The binder covered a surface of the TusE/DsrC/DsvC family sulfur relay protein from Actinomycetes that was formed by short helical stretches, their adjoining loops and the C-terminal tail. Arginines and lysines lay there among nonpolar side chains. The binder was a helical minibinder of 75 residues, and each mutant was made from the current lead and compared with it. All structures and outcomes described here were computed, and none was measured.

Target sequence: MPTNTLNGRSFDVDDEGFFTVRDQWSEELAHDLAALIGVELDEEHLAPLLFMRKDAGEEGNTPTLRRMQTVGGFEVRDLYRLYPGKPAKKMAWLAGLPKPVGCV

Starting design: SEEDTNYEFLAVGEDLFFGVLTEEDMKEIMKDAKKLSVERRREVVESLRKNVSKEELKEIFKENGLEKYWEKVEQ

This is the structural model for those sequences.
């Protein structure tokens, strides 16, 4: 299992770069990860990440975009504005959660 | 609004097909889906959210002119 290091912090990831050990995540690490993809984690960007971690807990699955809407109260258009392209992937990656599980 | 419906279409697609369809695939699907009326796109989103089987997903795509994207899912 690969181990990445960023600014003196080590964290374990899968082959696609998603965290395999959730306790290694911190907001400081998330800011550094976001910088790698050109994202500044202001409060509006950070809020969905923090919800995802709280909702998933220590062993649960990464929430779907549907659950972000229905439980988290996030508007889908805002998630696509904040994280263009594939927001579920980008948010899970930055939130230090496992890869989202699709139905197919 | 039409914009909201389009984002919900993209979101249900990402929730269903994560890891299988690329960002570019989703853009192409959305281009073809826009040939449907806004009401039809909303109906498709609602159908896809009903916890349907893989066989039912394929039929929904076929009925709405999107079956060519299913080839990528089956690979």
């Amino acid at each position: 299992m690969p181990t990445n290091t960023l600014n003196g912090r080590s964290f374990d990831v899968d082959d696609e770069g998603f965290f395999t050990v959730r306790d290694q995540w911190s907001e400081e690490l998330a800011h550094d990860l976001a910088a790698l993809i050109g994202v500044e984690l202001d409060e509006e960007h950070l809020a969905p990440l923090l919800f995802m971690r709280k909702d998933a807990g220590e062993e649960g699955n990464t929430p779907t975009l549907r659950r972000m809407q229905t439980v988290g109260g996030f508007e889908v258009r805002d998630l696509y504005r904040l994280y263009p392209g594939k927001p579920a992937k980008k948010m899970a990656w930055l939130a230090g959660l496992p890869k989202p599980v699709g139905c197919v | 609004s039409e914009e909201d419906t389009n984002y919900e279409f993209l979101a249900v697609g990402e929730d269903l097909f994560f890891g299988v369809l690329t960002e570019e695939d989703m853009k192409e699907i959305m281009k073809d889906a826009k040939k449907l009326s806004v009401e039809r796109r909303r109906e498709v989103v609602e159908s896809l959210r009903k916890n349907v089987s893989k066989e039912e997903l394929k039929e929904i795509f076929k009925e709405n002119g999107l079956e060519k994207y299913w080839e990528k899912v089956e690979q």

Helix 1 of the binder supplied most of the starting interface. Its Asp4 formed a salt bridge with target Arg77, while Tyr7, Leu10 and Ala11 lay across a target patch comprising Leu65, Val76, Arg77 and Tyr80. Binder Glu14 and Asp15 hydrogen-bonded to the target backbone, and binder Leu16, Phe17 and Phe18 met the tail.

## Glu8Val and Glu14Tyr

Predicted binding was far weaker with Glu8Val and Glu14Tyr, both in helix 1. Glu8 had only grazed the target, whereas Glu14 had hydrogen-bonded to target Tyr80 and the backbone of Ala88 and Lys89. A bulky, neutral ring probably could not replace that carboxylate, although the mutant could not be placed reliably enough to tell.

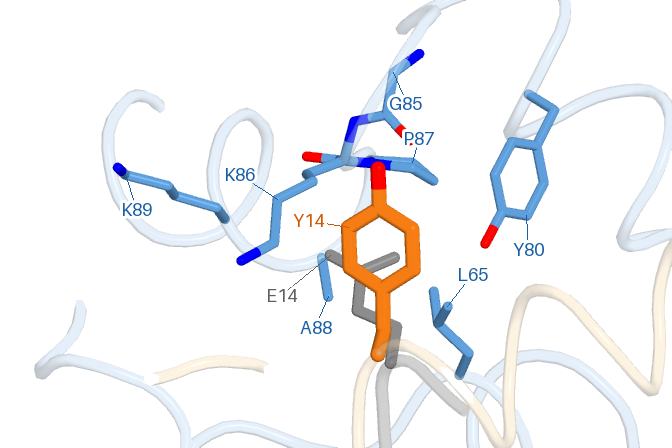
Glu14Tyr is overlaid on the earlier pose near target Tyr80, Ala88 and Lys89, with the old side chain gray, the new one orange and target residues blue. Each close-up shows one of several predicted models, with close polar atoms joined by dashes; the text follows the consensus of the predictions, so the two can differ.

## Glu14Lys and Val20Lys

Combining Glu14Lys with the loop mutation Val20Lys also made predicted binding much weaker, and no dependable complex emerged. Val20 had made only marginal contact with target Val104. The charge reversal at position 14, beside target Lys86 and Lys89, was the likelier cause.

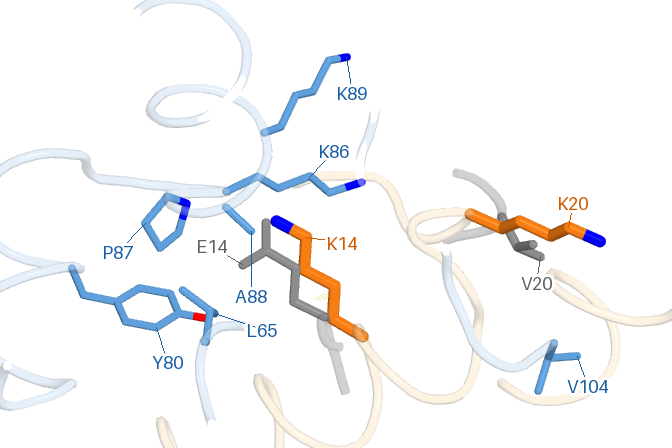
Glu14Lys and Val20Lys are overlaid on the earlier pose with target Lys86, Lys89 and Val104.

## Glu3Ala, Asp4Lys and Leu10Tyr

The helix 1 mutations Glu3Ala, Asp4Lys and Leu10Tyr gave far weaker predicted binding. Two acids near target Arg77 were removed, including its salt-bridge partner, and the leucine resting on target Tyr80 became a larger residue. Repulsion or crowding could have been responsible, but the mutant's position was too uncertain to distinguish them.

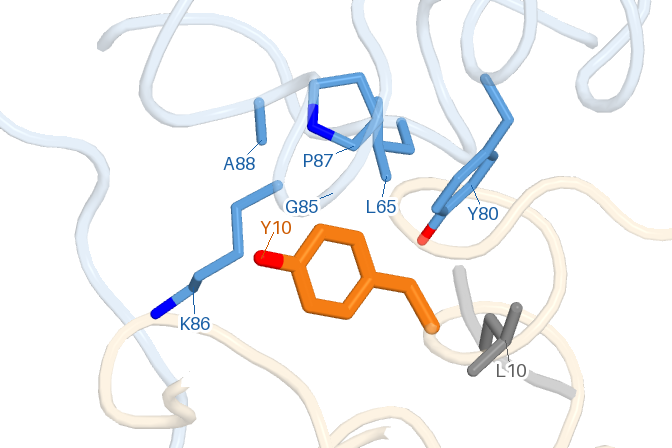
Leu10Tyr is superimposed on the earlier pose beside target Leu65 and Tyr80.

## Asp15Leu, Leu16Trp and Leu21Asp

With Asp15Leu, Leu16Trp and Leu21Asp, predicted binding was again much weaker. Asp15 had hydrogen-bonded to the backbone of target Leu65 and Arg66, which a leucine side chain cannot do. Leu16 had lain against target Cys103, and the loop backbone at Leu21 had bonded to target Lys86. No credible arrangement was found, and the three effects remained unseparated.

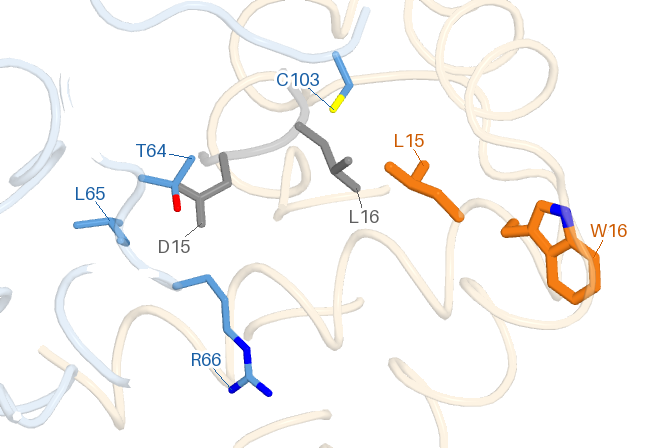
Asp15Leu and Leu16Trp are overlaid on the earlier pose with target Thr64, Leu65, Arg66 and Cys103.

## Ala11Ser and Gly13Val

Ala11Ser and Gly13Val, in helix 1, made predicted binding stronger, and this mutant became the current lead. Ser11 kept alanine's contacts with target Leu65, Val76 and Tyr80, while position 13 made no persistent contact before or after. Elsewhere, binder Met26 gained contact with target Lys86, and binder Trp70 with target Val104. Replacing a flexible glycine may have steadied the fold, but the local contacts did not explain the gain.

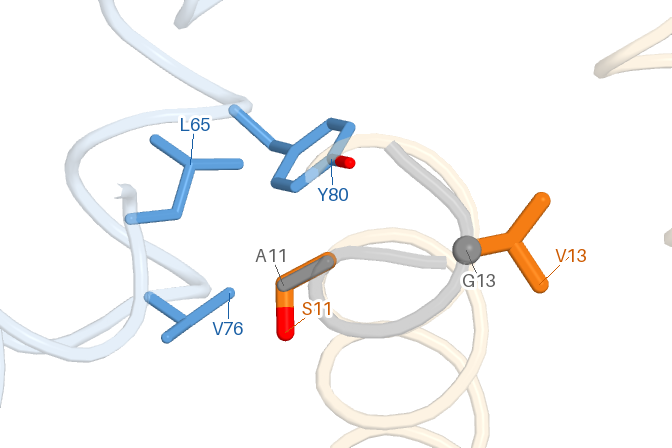
Ala11Ser and Gly13Val are shown with target Leu65, Val76 and Tyr80.

## Thr22Ser and Val52Tyr

Two loop mutations, Thr22Ser and Val52Tyr, left predicted binding essentially unchanged and were not kept. Either residue at position 22 merely brushed target Lys86, and neither at position 52 engaged the target consistently, as suited peripheral sites.

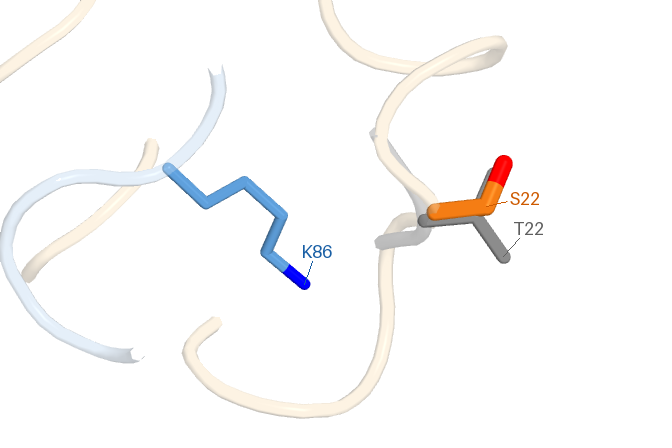
Thr22Ser is shown beside target Lys86.

## Glu14Gln and Phe18Glu

Much weaker predicted binding followed Glu14Gln and Phe18Glu, with no trustworthy placement of the binder. Phe18, in the loop after helix 1, had rested against target Ala88, Lys89, Lys99 and Pro100. Glutamate probably suited these hydrocarbon surfaces poorly despite the lysines' charge, while glutamine preserved the size of Glu14 but neutralized it. Either mutation could have contributed.

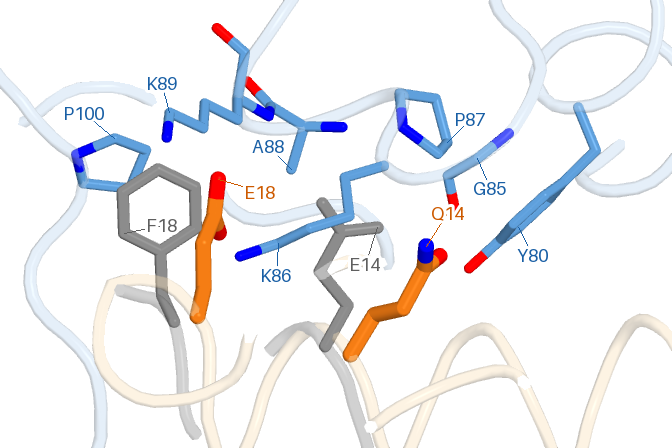
Glu14Gln and Phe18Glu are overlaid on the earlier pose near target Tyr80, Ala88, Lys89 and Pro100.

## Asp15Leu and Phe18Ile

The mutant carrying Asp15Leu and Phe18Ile was predicted to bind far more weakly than the current lead. Its contacts could not be assigned. Isoleucine kept position 18 nonpolar, so suspicion fell mainly on the loss of the aspartate that had bonded to the target backbone.

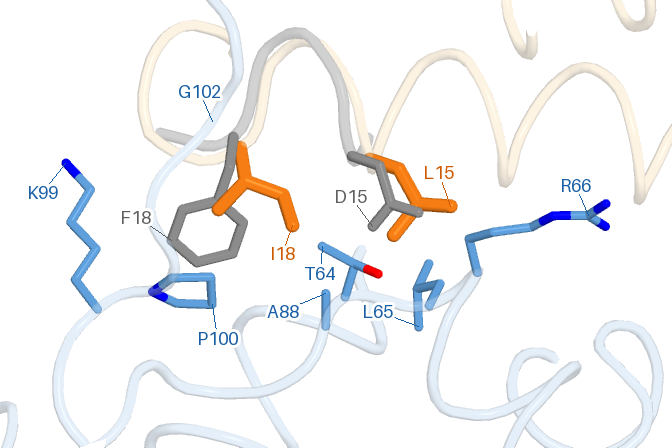
Asp15Leu and Phe18Ile are superimposed on the earlier pose with target Leu65, Arg66, Ala88 and Pro100.

## Glu14Asn and Phe18Asn

Predicted binding became far weaker with Glu14Asn and Phe18Asn, and the modelled complex was unreliable. Asparagine offered neither the reach and charge of Glu14 nor the broad nonpolar face of Phe18, so two neighboring parts of the interface may have suffered together.

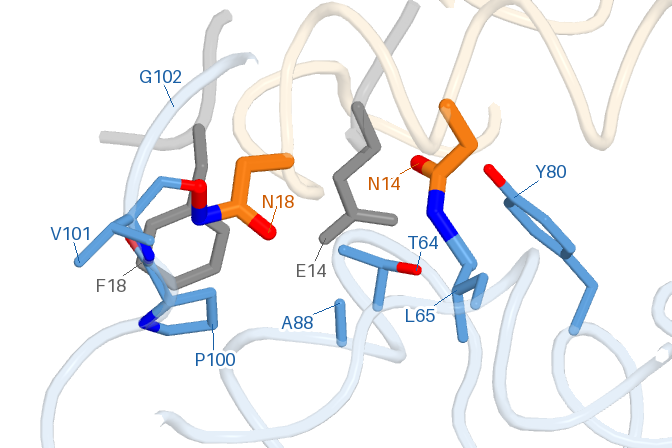
Glu14Asn and Phe18Asn are shown with target Leu65, Tyr80, Ala88 and Pro100.

## Asp15Asn and Lys54Tyr

Asp15Asn, paired with Lys54Tyr in helix 4, produced much weaker predicted binding and no well-defined pose. Asp15 had bonded to the backbone where a target helix begins, a setting that generally favors negative charge. This might explain why a similarly sized amide did not suffice, although replacing Lys54, which had touched target Val104, could also have mattered.

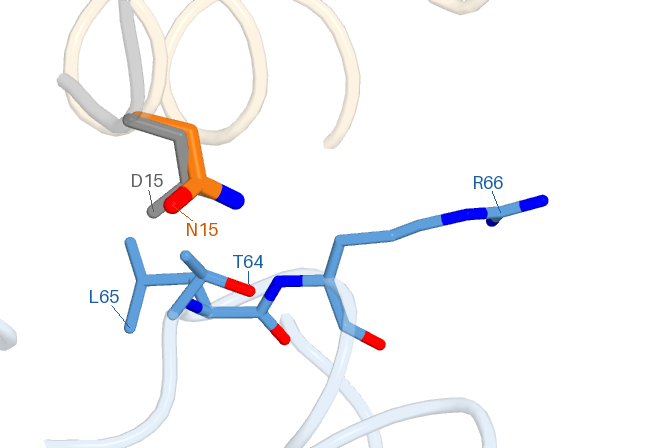
Asp15Asn is overlaid on the earlier pose beside target Thr64, Leu65 and Arg66.

## Tyr7Arg and Phe18Ala

Tyr7Arg and Phe18Ala together made predicted binding far weaker. Tyr7 had lain against target Arg77 and Tyr80, where arginine would bring like charges together, and alanine would leave most of the Phe18 site uncovered. Both explanations were tentative because the binder could not be positioned with confidence.

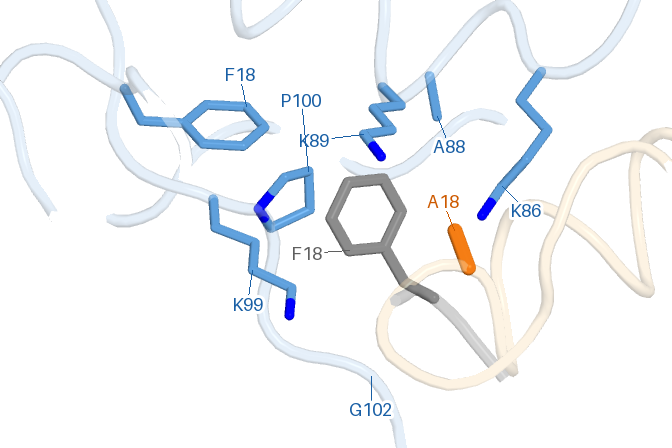
Binder Phe18Ala is overlaid on the earlier pose among target Ala88, Lys89, Lys99 and Pro100.

## Phe18Ile and Val73Phe

Predicted binding stayed about the same with Phe18Ile and Val73Phe, so the current lead was retained. Ile18 lost contact with target Lys99 but kept Ala88, Lys89 and Pro100, and position 73 in binder helix 5 still touched target Val104. An aliphatic side chain thus appeared adequate at position 18, further implicating Asp15Leu in the earlier mutant that paired it with Phe18Ile.

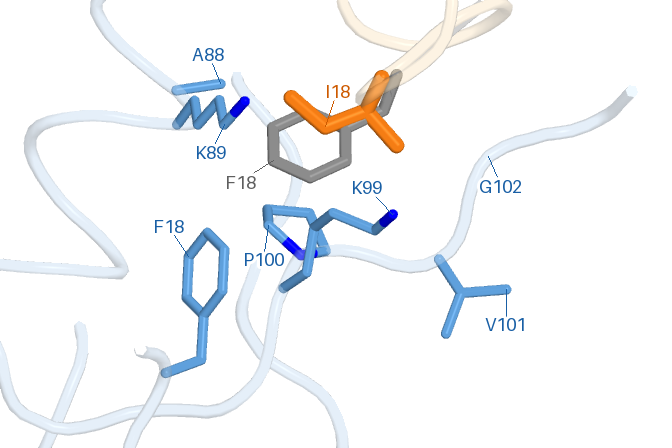
Binder Phe18Ile is shown with target Ala88, Lys89, Lys99 and Pro100.

## Asp25Glu and Met26Glu

The helix 2 mutations Asp25Glu and Met26Glu gave stronger predicted binding and were carried forward. Position 25 still had no lasting target contact. Whereas Met26 had leaned on target Lys86, Glu26 hydrogen-bonded to that residue's backbone and touched Gly85, suggesting that an acid suited this basic loop. Other contacts shifted too: binder Tyr7 reached target Val76, while hydrogen bonds from binder Glu14 to target Tyr80 and from binder Leu16 to target Cys103 were lost.

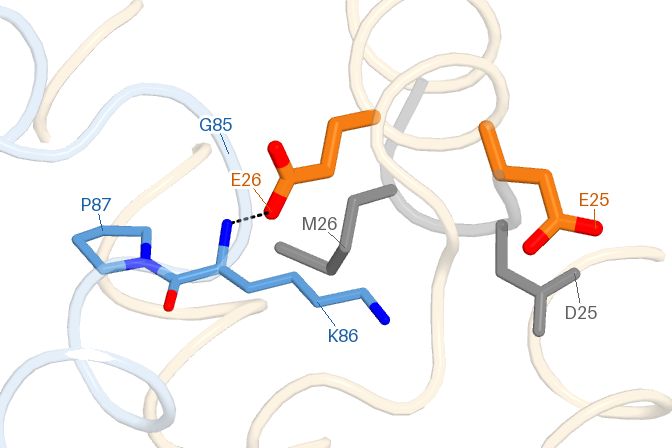
Asp25Glu and Met26Glu are shown with target Gly85, Lys86 and Pro87.

## Glu23Asp and Lys58Arg

With Glu23Asp in helix 2 and Lys58Arg in helix 4, predicted binding was weaker. Glu23 had touched target Gly85 and formed a salt bridge with Lys90, but Asp23 only skimmed Lys86. Binder Glu26 also lost its contacts with Gly85 and the Lys86 backbone. Since position 58 had no steady contact in either form, the shorter reach of aspartate was the more plausible cause.

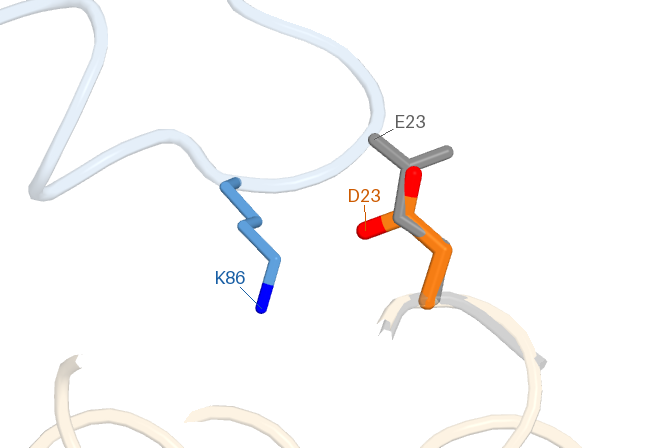
Glu23Asp is shown near target Lys86, with the earlier binder overlaid on the new pose.

## Tyr7Val and Phe18Glu

Tyr7Val and Phe18Glu led to much weaker predicted binding. Val7 still met target Val76, Arg77 and Tyr80. Glu18, however, lost all the contacts of the phenyl ring, including target Ala88, Lys89, Ala92 and Pro100, and lay against only Gly102. This pointed to lost nonpolar packing at position 18, without excluding a cost from the smaller residue at position 7.

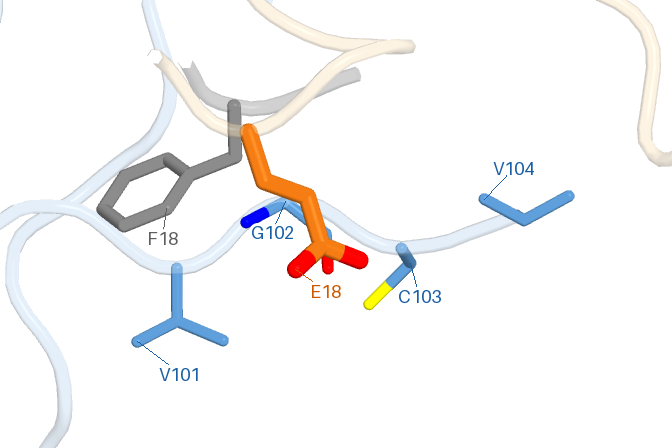
Binder Phe18Glu is shown with target Val101, Gly102, Cys103 and Val104, with the earlier binder overlaid on the new pose.

## Leu16Phe, Leu21Phe and Leu57Phe

Stronger predicted binding resulted from Leu16Phe, Leu21Phe and Leu57Phe, and all three entered the current lead. At the end of helix 1, Leu16 had shared a backbone hydrogen bond with target Val104. Phe16 bonded to Cys103 instead and packed against both residues, perhaps covering the tail more fully. In the loop, Phe21 gained a backbone hydrogen bond to target Lys86, which also formed salt bridges with binder Glu14 and Glu26. Position 57 in helix 4 lost a faint contact with target Val104. No single mutation could be credited.

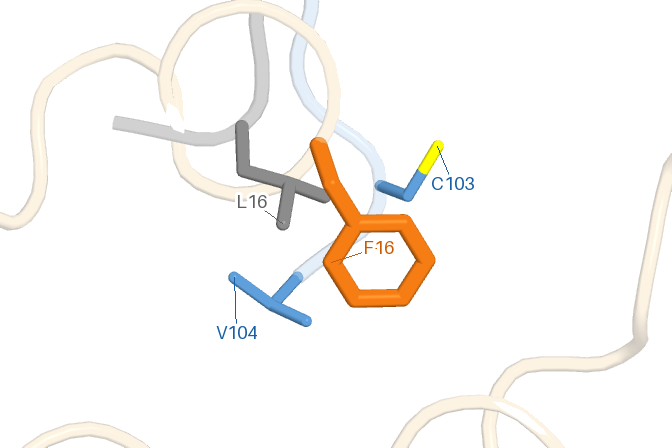
Leu16Phe is shown beside target Cys103 and Val104.

## Asp15Glu and Phe16Leu

Predicted binding was weaker after Asp15Glu and the reversion Phe16Leu. Glu15 reached target Ala88 and kept the hydrogen bond to the Leu65 backbone, but lost the one to Arg66. Leu16 retained target Cys103 without packing against Val104, and binder Glu14 lost its salt bridge with target Lys86. The longer acid, the smaller nonpolar residue or both may have fitted less well.

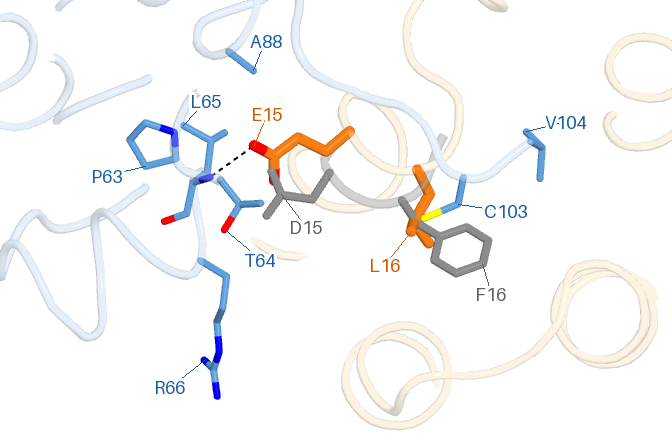
Asp15Glu and Phe16Leu are shown with target Leu65, Arg66, Ala88, Cys103 and Val104.

## The final design and the target's preferences

The best design carried Ala11Ser, Gly13Val, Leu16Phe, Leu21Phe, Asp25Glu, Met26Glu and Leu57Phe. Its predicted binding was far stronger than that of the starting design, and its interface was modelled with confidence.

Final design: SEEDTNYEFLSVVEDFFFGVFTEEEEKEIMKDAKKLSVERRREVVESLRKNVSKEEFKEIFKENGLEKYWEKVEQ

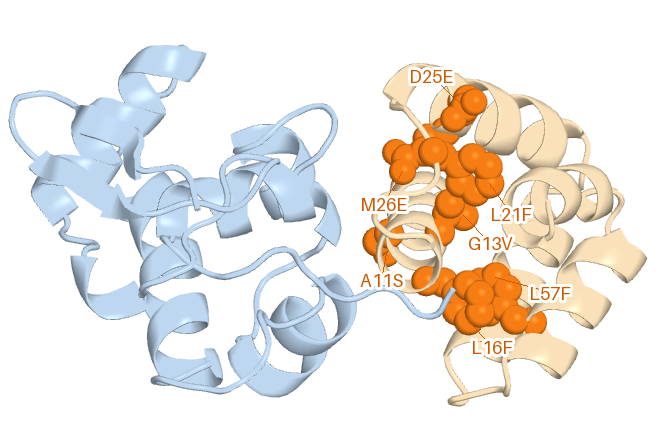
The final complex is shown with the target pale blue, the binder pale orange and side chains that differ from the start as orange spheres.

Because mutations always came in groups, preferences at single positions remained inferences. The predictions favored an interface centered on binder positions 14, 15 and 18: glutamate at 14 near target Lys86, aspartate at 15 against the backbone of target Leu65 and Arg66, and a large nonpolar residue at 18 against target Ala88, Lys89 and Pro100. Phenylalanine served there, and isoleucine was tolerated in one combination.

Around this center, they favored binder Asp4 and Tyr7 beside target Arg77, phenylalanine at binder position 16 against the tail, and glutamates at 23 and 26 long enough to reach the target loop around Gly85 and Lys86. They argued against removing the negative charge at 14 or 15, making 18 small or polar, shortening the acid at 23, or introducing positive charge at 4, 7 or 14, opposite the target's arginine and lysines.